Q: The target is a nuclear transport factor 2 family protein from an unclassified Caulobacter.

Target sequence: MTAEAERSAQQAVLAKAYEAVNAQDLVGVRDTLHPDATWPDTLEGGRLHGREAILAHFEQLFALTRPNIQLIRIVGETDGALDVEVQLLVQDHKGHIWSDTRARLTYRFADSLLSDVIILSGV

Starting minibinder: NEERAYRILLGKFYRNVGRQMSPEAYRRLDAWWRENAGRMADPDFEDRFFAKLEEVFPDRPAFQ

Predicted complex (target, then binder):
């Protein structure tokens, strides 16, 4: 696999993850995650470890909100990580807008699946 | 516990929007919050909260 093909696969899995988040599709989210992935715990602080802990976290978020995340641009790539700028809209289930923010995140990959996320700002 | 997660998320939202407000608007919202947050589980709480927020912060960008 060429470096270009690997980066294309990484961008594709990120796009699939955003599509699943935007549809509140837990199965879709699960399919993009590495089994040993880590993720920020935006409810309790710290980090979640493992795909099943991350899914339980997304299940809680989707029960309470309807997030929508749109890629604005890929800011850069370093050592197999993607640095992105997104627009993150969070609504409740009645349609009230809780936030609509520009966010920066760094995604890491293993076996062409999402393995780590660092929130830089805006979440 | 879904109620706990709700209280955490709504509390974070409240603090975040409060930082965007003038001190006077924030004091009005905070007075309402102290009186009403004990009923956060009521089915109309979000509607009442967003009605109050629009009253005290009508130029909030998300309301445009």
């Amino acid at each position: 696999m060429t470096a270009e093909a690997e980066r294309s696969a990484q961008q594709a899995v990120l796009a699939k993850a955003y599509e699943a988040v935007n549809a509140q599709d837990l199965v879709g989210v699960r399919d993009t995650l590495h089994p040993d992935a880590t993720w920020p715990d935006t409810l309790e602080g710290g980090r979640l470890h493992g795909r099943e802990a991350i899914l339980a976290h997304f299940e809680q978020l989707f029960a309470l909100t309807r997030p929508n995340i749109q890629l604005i641009r890929i800011v850069g790539e370093t050592d197999g990580a993607l640095d992105v700028e997104v627009q993150l809209l969070v609504q409740d289930h009645k349609g009230h807008i809780w936030s609509d923010t520009r966010a920066r995140l760094t995604y890491r990959f293993a076996d062409s699946l999402l393995s780590d996320v660092i929130i830089l700002s805006g979440v | 516990n879904e109620e706990r997660a709700y209280r955490i998320l709504l509390g974070k939202f409240y603090r975040n929007v409060g930082r965007q407000m003038s001190p006077e608007a924030y004091r009005r919202l905070d007075a309402w919050w102290r009186e009403n947050a004990g009923r956060m589980a009521d089915p109309d709480f979000e509607d009442r909260f967003f009605a109050k927020l629009e009253e005290v912060f009508p130029d909030r960008p998300a309301f445009q």

A: All structures and binding effects here are inferred by computation, not observed.

Q: The first mutant is F13Y+F50L. Binder Phe13 packs on target Trp98, and binder Phe50 on His96, Ile97 and Trp98. What happens?

A: Predicted binding is much weaker, so the starting design remains the reference. No reliable pose emerges, leaving the cause unclear.

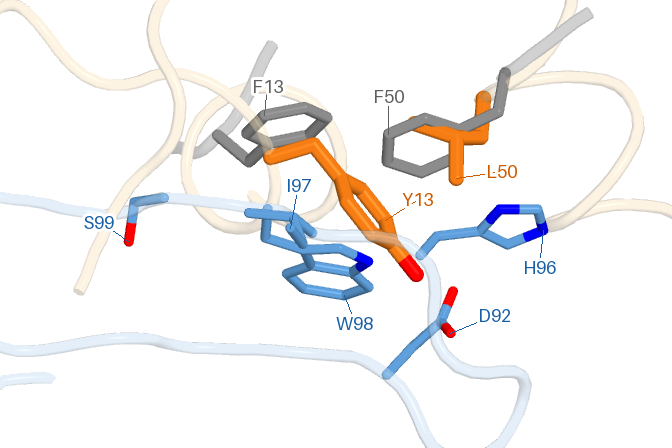
F13Y+F50L overlaid on the reference pose near target His96, Ile97 and Trp98, with old side chains gray, new ones orange and target residues blue. Throughout, dashed lines are the polar contacts of just the one model drawn; the text follows the consensus of the predictions, so the two can differ.

Q: What about D47N+R60E? Binder Asp47 forms a salt bridge with target Lys94 and a hydrogen bond with His96, while binder Arg60 hydrogen-bonds to the Ile97 and Trp98 backbone.

A: Predicted binding is far weaker, with no trustworthy pose. Asparagine lacks the charge for a salt bridge, and glutamate cannot donate hydrogen bonds to backbone carbonyls, so either could be responsible.

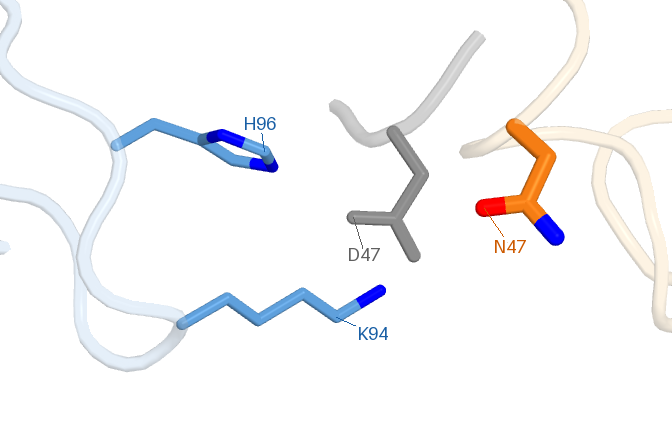
D47N overlaid on the reference pose beside target Lys94 and His96.

Q: In E2L+F13L, binder Glu2 starts against target Leu64, and binder Phe13 against Trp98. How does it fare?

A: Predicted binding is much stronger, and this becomes the reference. Leu2 packs on target Gln60, Ala63 and Leu64, and Leu13 stays on Trp98, though binder Tyr6 loses that ring. Leucine plausibly suits this largely nonpolar helical patch better than glutamate, but either replacement may contribute.

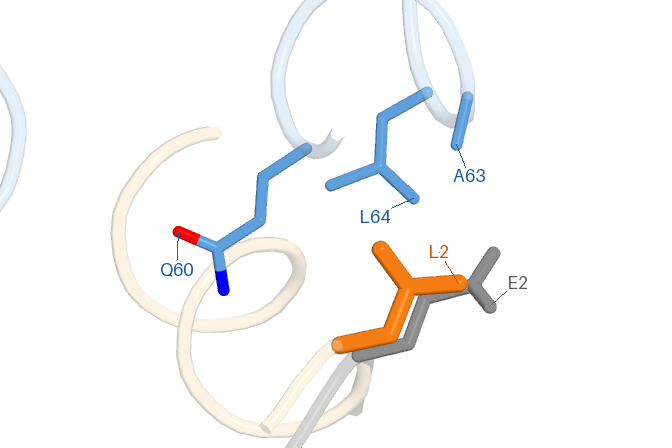
E2L beside target Gln60, Ala63 and Leu64.

Q: And N16I+P43M? Binder Asn16 grazes target Trp98, and the backbone of binder Pro43 hydrogen-bonds to target Lys94.

A: The mutant has much weaker predicted binding. Ile16 packs on target Ser99, Met43 keeps the backbone bond, and binder Leu9 gains contact with Trp98. These contacts don't explain the drop, though proline may help shape its loop.

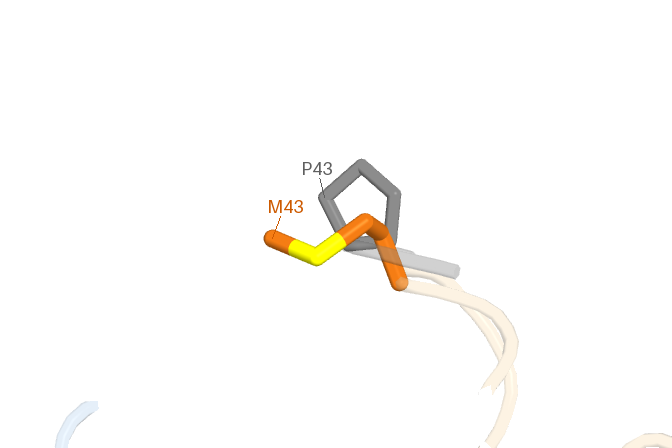
P43M, with no target residue near enough to draw.

Q: Y6G+A62G removes the side chains of binder Tyr6, on target Leu64, and binder Ala62, on target Ile97. Does that matter?

A: Predicted binding is about the same, and the reference stays. The glycines barely reach those partners. Binder Glu46 gains packing on Trp98, while the Pro43 and Asp47 hydrogen bonds and Phe50's contact with Ile97 disappear. Neither removed side chain seems essential.

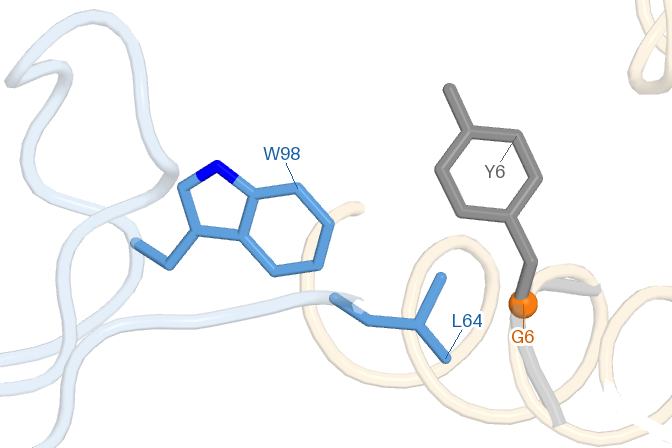
Y6G near target Leu64 and Trp98.

Q: For A5M+K12R, binder Ala5 rests on target Leu43 and Gln60, and binder Lys12 hydrogen-bonds to the Thr42 backbone. What changes?

A: Weaker binding is predicted. Met5 additionally reaches target Leu61 and Leu64, and Arg12 keeps the hydrogen bond. More contact need not mean a better fit, and methionine may crowd the helix against the target.

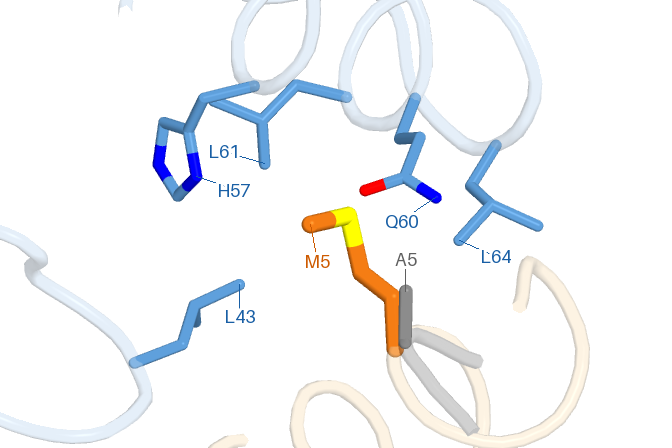
A5M among target Leu43, His57, Gln60, Leu61 and Leu64.

Q: R4Y+R60F replaces binder Arg4, salt-bridged to target Glu44, and binder Arg60, bonded to the Ile97 and Trp98 backbone. What do aromatics do there?

A: They give much weaker predicted binding. Tyr4 merely packs on Glu44, and Phe60 hardly meets Ile97. The rings apparently cannot substitute for the lost polar interactions.

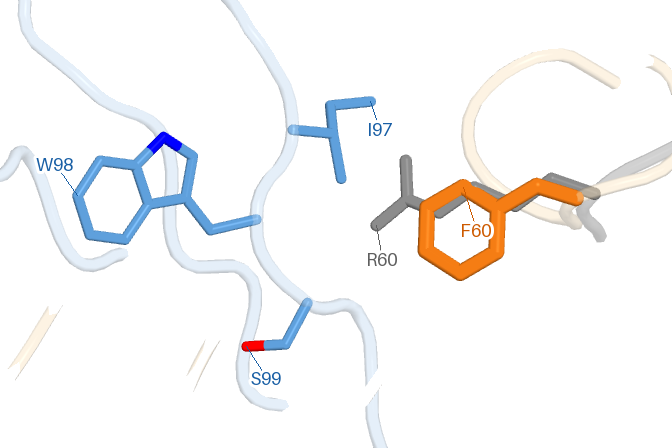
R60F near target Ile97, Trp98 and Ser99.

Q: R4W+F50L alters the binder's salt bridge to target Glu44 and its ring on His96, Ile97 and Trp98. What follows?

A: Predicted binding is again far weaker, and the pose is uncertain. Lost charge and reduced packing are both possible causes.

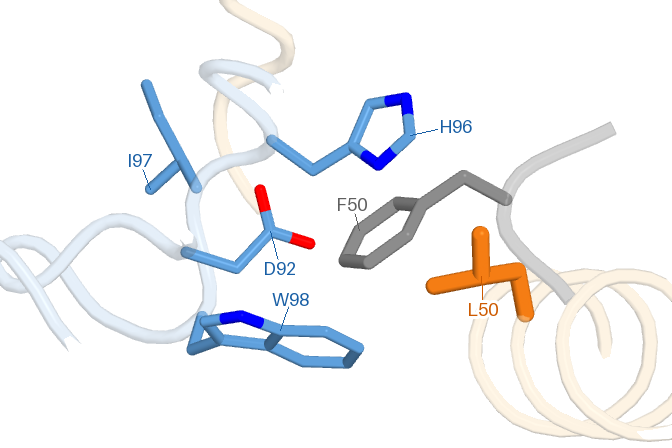
F50L near target Asp92, His96, Ile97 and Trp98.

Q: Next is L13K+E46M. Binder Leu13 lies on target Trp98, while binder Glu46 only brushes Asp92, His96 and Trp98.

A: Binding comes out much weaker in the prediction, without a dependable pose. Lysine may put an unwelcome charge into the nonpolar packing around Trp98, although methionine's share is unknown.

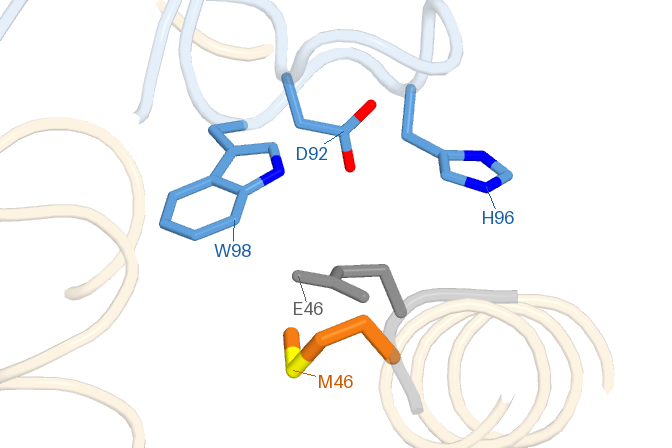
E46M overlaid on the reference pose near target Asp92, His96 and Trp98.

Q: What of E46D+R60E, which shortens that lightly touching binder glutamate and replaces the arginine bonded to the target's Ile97 and Trp98 backbone?

A: Far weaker binding is predicted, with no convincing pose. R60E is a likely suspect, since it also appears in the D47N+R60E mutant, but it is not tested alone.

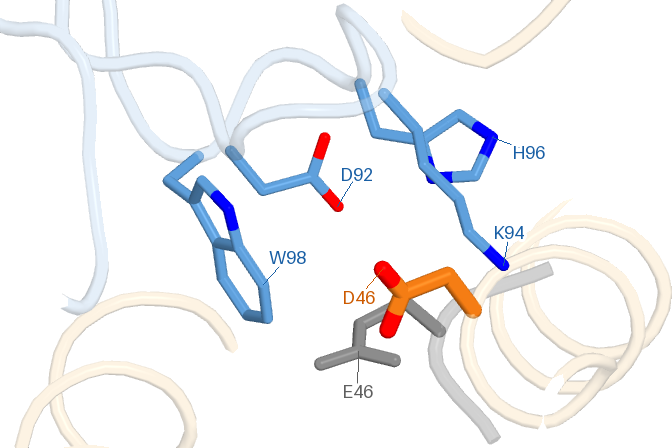
E46D near target Asp92, Lys94, His96 and Trp98.

Q: In R4S+D47G, binder Arg4 starts paired with target Glu44, and binder Asp47 with Lys94 and His96. How do small residues compare?

A: Predicted binding becomes much weaker. Neither new residue keeps a steady contact, and binder Pro43 loses its bond to Lys94. Binder Tyr6 and Leu9 gain packing on Trp98, which apparently cannot offset the missing salt bridges.

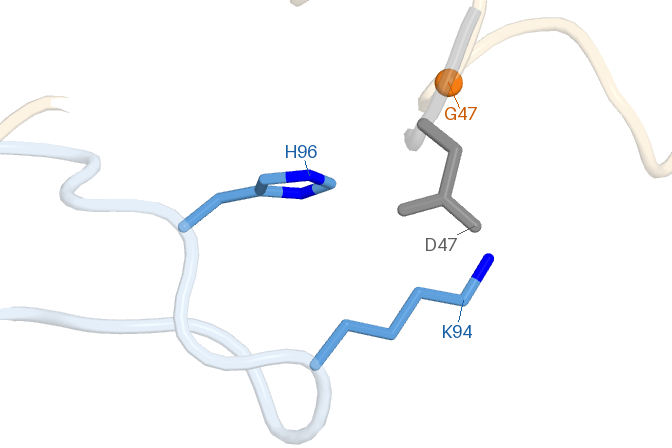
D47G beside target Lys94 and His96.

Q: A5F+I8Y enlarges binder Ala5, on target Leu43 and Gln60, and binder Ile8, also on Leu43. What is the effect?

A: The pair makes predicted binding far weaker. Phe5 packs on target Leu43, Leu61 and Leu64, and Tyr8 on Thr42 and Leu43. However, binder Leu9 trades Leu43 and Leu61 for Trp98, and Lys12 loses its hydrogen bond. The rings probably displace their neighbours.

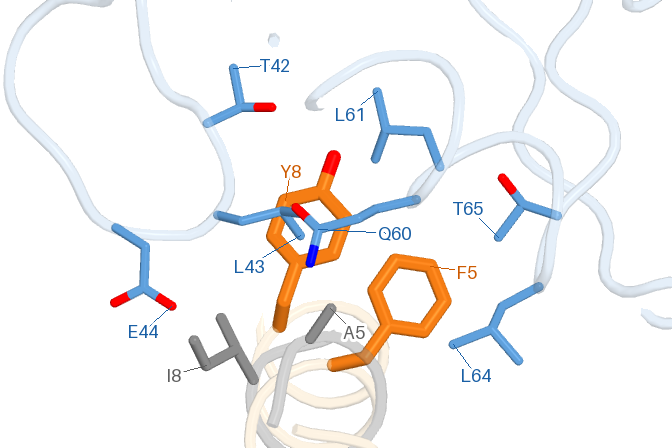
A5F+I8Y near target Thr42, Leu43, Glu44, Leu61 and Leu64.

Q: How about E46V+A62G? Binder Glu46 skims target Asp92, His96 and Trp98, and binder Ala62 packs on Ile97.

A: Predicted binding is stronger, making this the new reference. Val46 packs on Trp98, Gly62 scarcely touches Ile97, and binder Pro43 loses its backbone bond. Valine may help by adding compact packing and removing a negative charge near target Asp92. A62G also appears in an earlier neutral mutant, which points toward valine without isolating it.

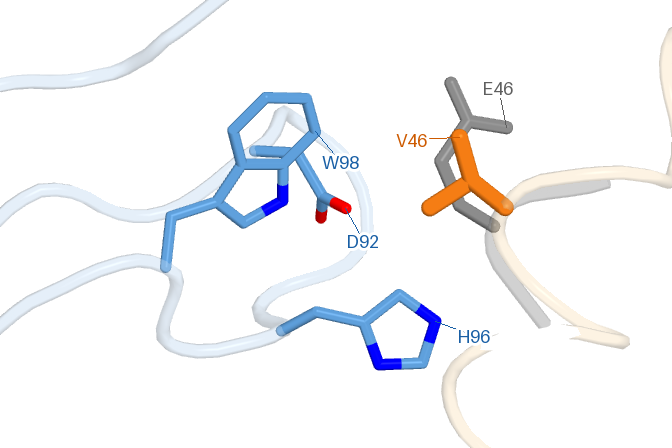
E46V beside target Asp92, His96 and Trp98.

Q: With I8S+R60I, binder Ile8 starts on target Leu43, and binder Arg60 on the Ile97 and Trp98 backbone. What results?

A: Much weaker binding is expected. Ser8 still touches Leu43 and hydrogen-bonds to its backbone, but Ile60 makes no lasting contact. Binder Lys12 also loses Thr42, and Phe50 loses Ile97. The new bond seemingly cannot repay these losses.

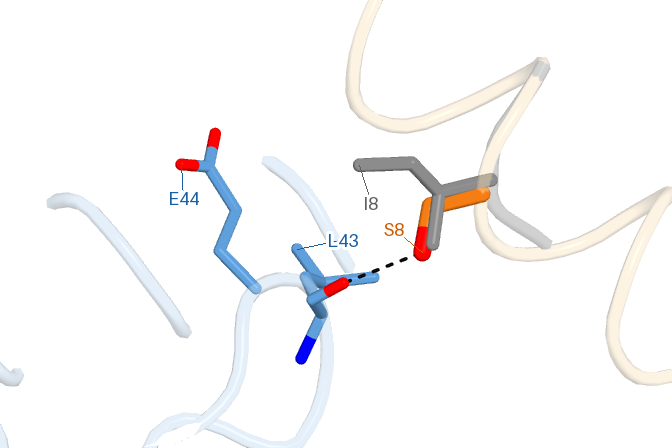
I8S beside target Leu43 and Glu44.

Q: L9V+R60E pairs the same arginine position with binder Leu9, which packs on target Leu43, Leu61, Leu64 and Trp98. How does it compare?

A: Its predicted binding is far weaker. Val9 retains only Trp98, and Glu60 has no steady partner. Binder Phe63 picks up Ile97 and Ser99, while Leu2 loses target Gln60. Valine is probably too short to reach the leucines, though the missing arginine could explain the drop too.

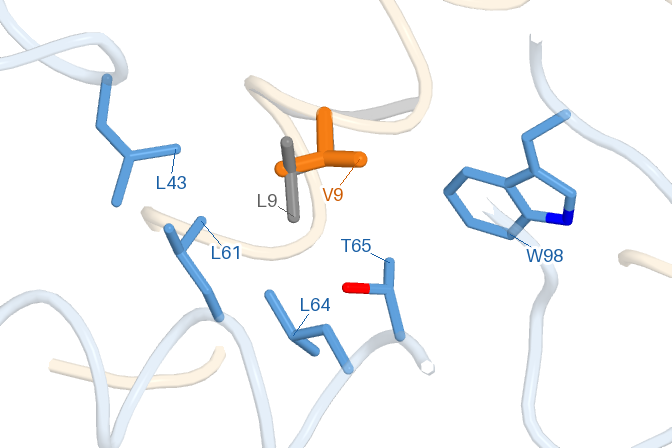
L9V near target Leu43, Leu61, Leu64, Thr65 and Trp98.

Q: And L2E+L13Q? Binder Leu2 covers target Gln60, Ala63 and Leu64, and binder Leu13 sits on Trp98.

A: Here predicted binding is much weaker. Glu2 touches only Leu64, and although Gln13 remains on Trp98, binder Val46 loses it. These polar side chains probably match the nonpolar surfaces less well.

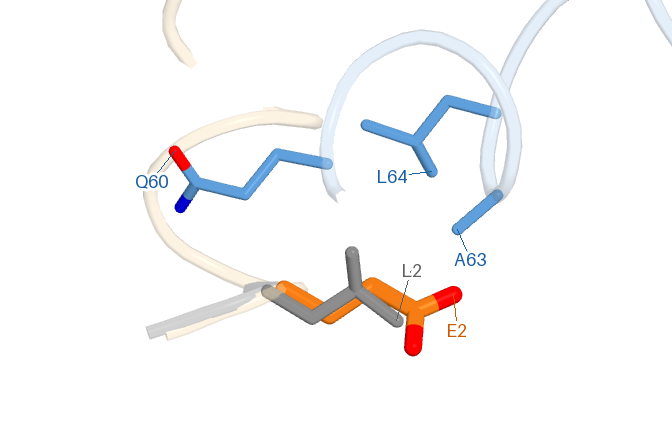
L2E beside target Gln60, Ala63 and Leu64.

Q: L2H+F50M changes that same binder Leu2, along with binder Phe50 on target His96, Ile97 and Trp98. What is predicted?

A: Predicted binding barely changes, so the reference stands. His2 keeps leucine's partners and adds packing and a hydrogen bond with target Glu59, while Met50 touches only His96. Binder Ala5 gains target Leu43, and Asn1 loses its backbone bond to Gln60. A gain at position 2 may offset a loss at 50, or both may be tolerated.

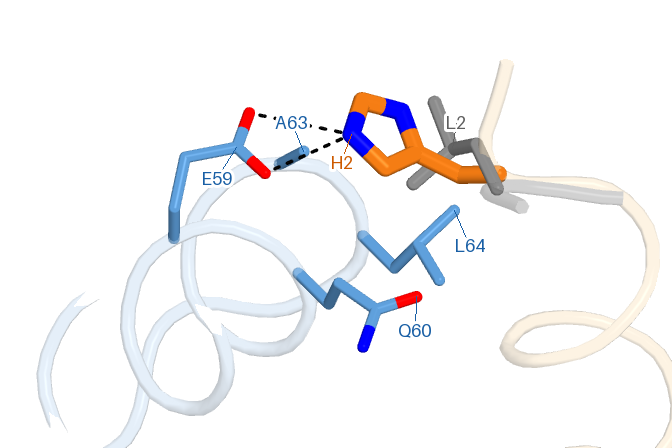
L2H near target Glu59, Gln60, Ala63 and Leu64.

Q: R4N+F50Q puts amides in place of binder Arg4, paired with target Glu44, and binder Phe50, on His96 through Trp98. What then?

A: The prediction is for much weaker binding. Asn4 hydrogen-bonds to Glu44, Gln50 packs only on His96, and binder Val46 loses Trp98. A neutral hydrogen bond may be a poor substitute for the salt bridge, and glutamine offers less nonpolar surface than phenylalanine or methionine.

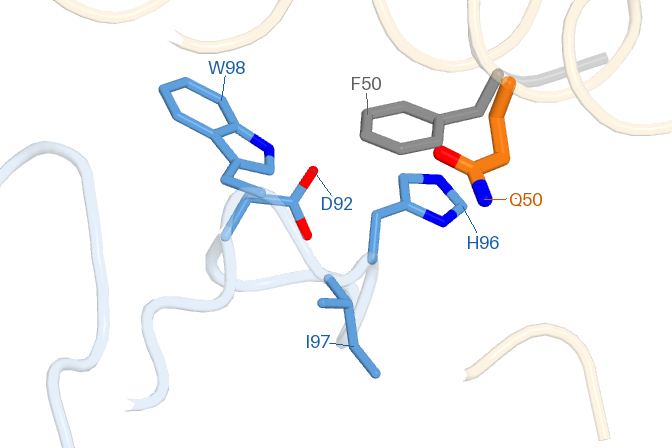
F50Q near target Asp92, His96, Ile97 and Trp98.

Q: In L10M+V46T, binder Leu10 hardly reaches target Trp98, while binder Val46 packs on it. What happens?

A: Predicted binding is essentially unchanged, and the reference is kept. Met10 and binder Tyr6 now pack on Trp98, while Thr46 only grazes Asp92, His96 and Trp98. Packing around the ring seems to be redistributed.

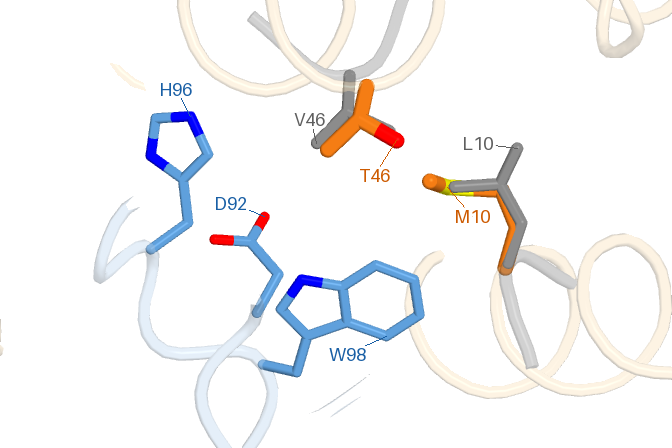
L10M+V46T near target Asp92, His96 and Trp98.

Q: Which design is best overall?

A: The one carrying E2L+F13L+E46V+A62G, with a confidently modelled interface and much stronger predicted binding than the start.

Final sequence: NLERAYRILLGKLYRNVGRQMSPEAYRRLDAWWRENAGRMADPDFVDRFFAKLEEVFPDRPGFQ

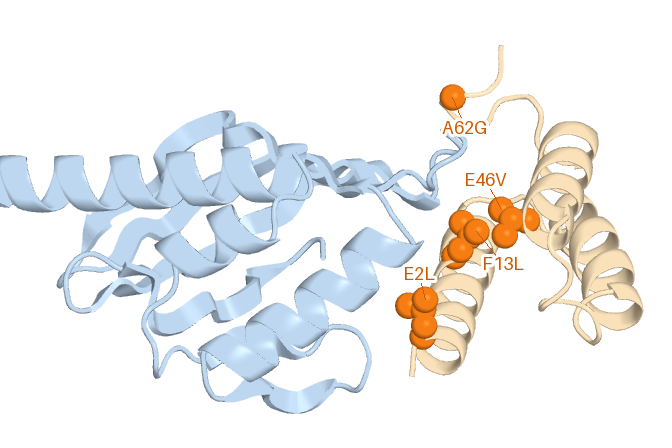
The final complex, with the target pale blue, the binder pale orange and the side chains that differ from the start as orange spheres.

Q: What does this target want from a binder?

A: The predictions favor nonpolar packing on two patches, flanked by polar anchors, although paired replacements leave individual roles inferred. On the patch around target Leu43, Leu61 and Leu64, they favor the binder's Leu9 and Ile8, a small residue at position 5, and leucine or possibly histidine at 2. Around target Trp98, they favor binder Leu13, a compact uncharged residue such as valine at 46, and Phe50, with methionine a possible alternative.

The favored anchors are binder Arg4 for target Glu44, Asp47 for Lys94 and His96, and Arg60 for the Ile97 and Trp98 backbone, with Lys12 also reaching the Thr42 backbone. Every mutant that replaces Arg4, Asp47 or Arg60 has much weaker predicted binding. The predictions also argue against bulk at binder positions 5 and 8 and polar side chains at 13 and 50, whereas the side chains at 6 and 62 appear dispensable.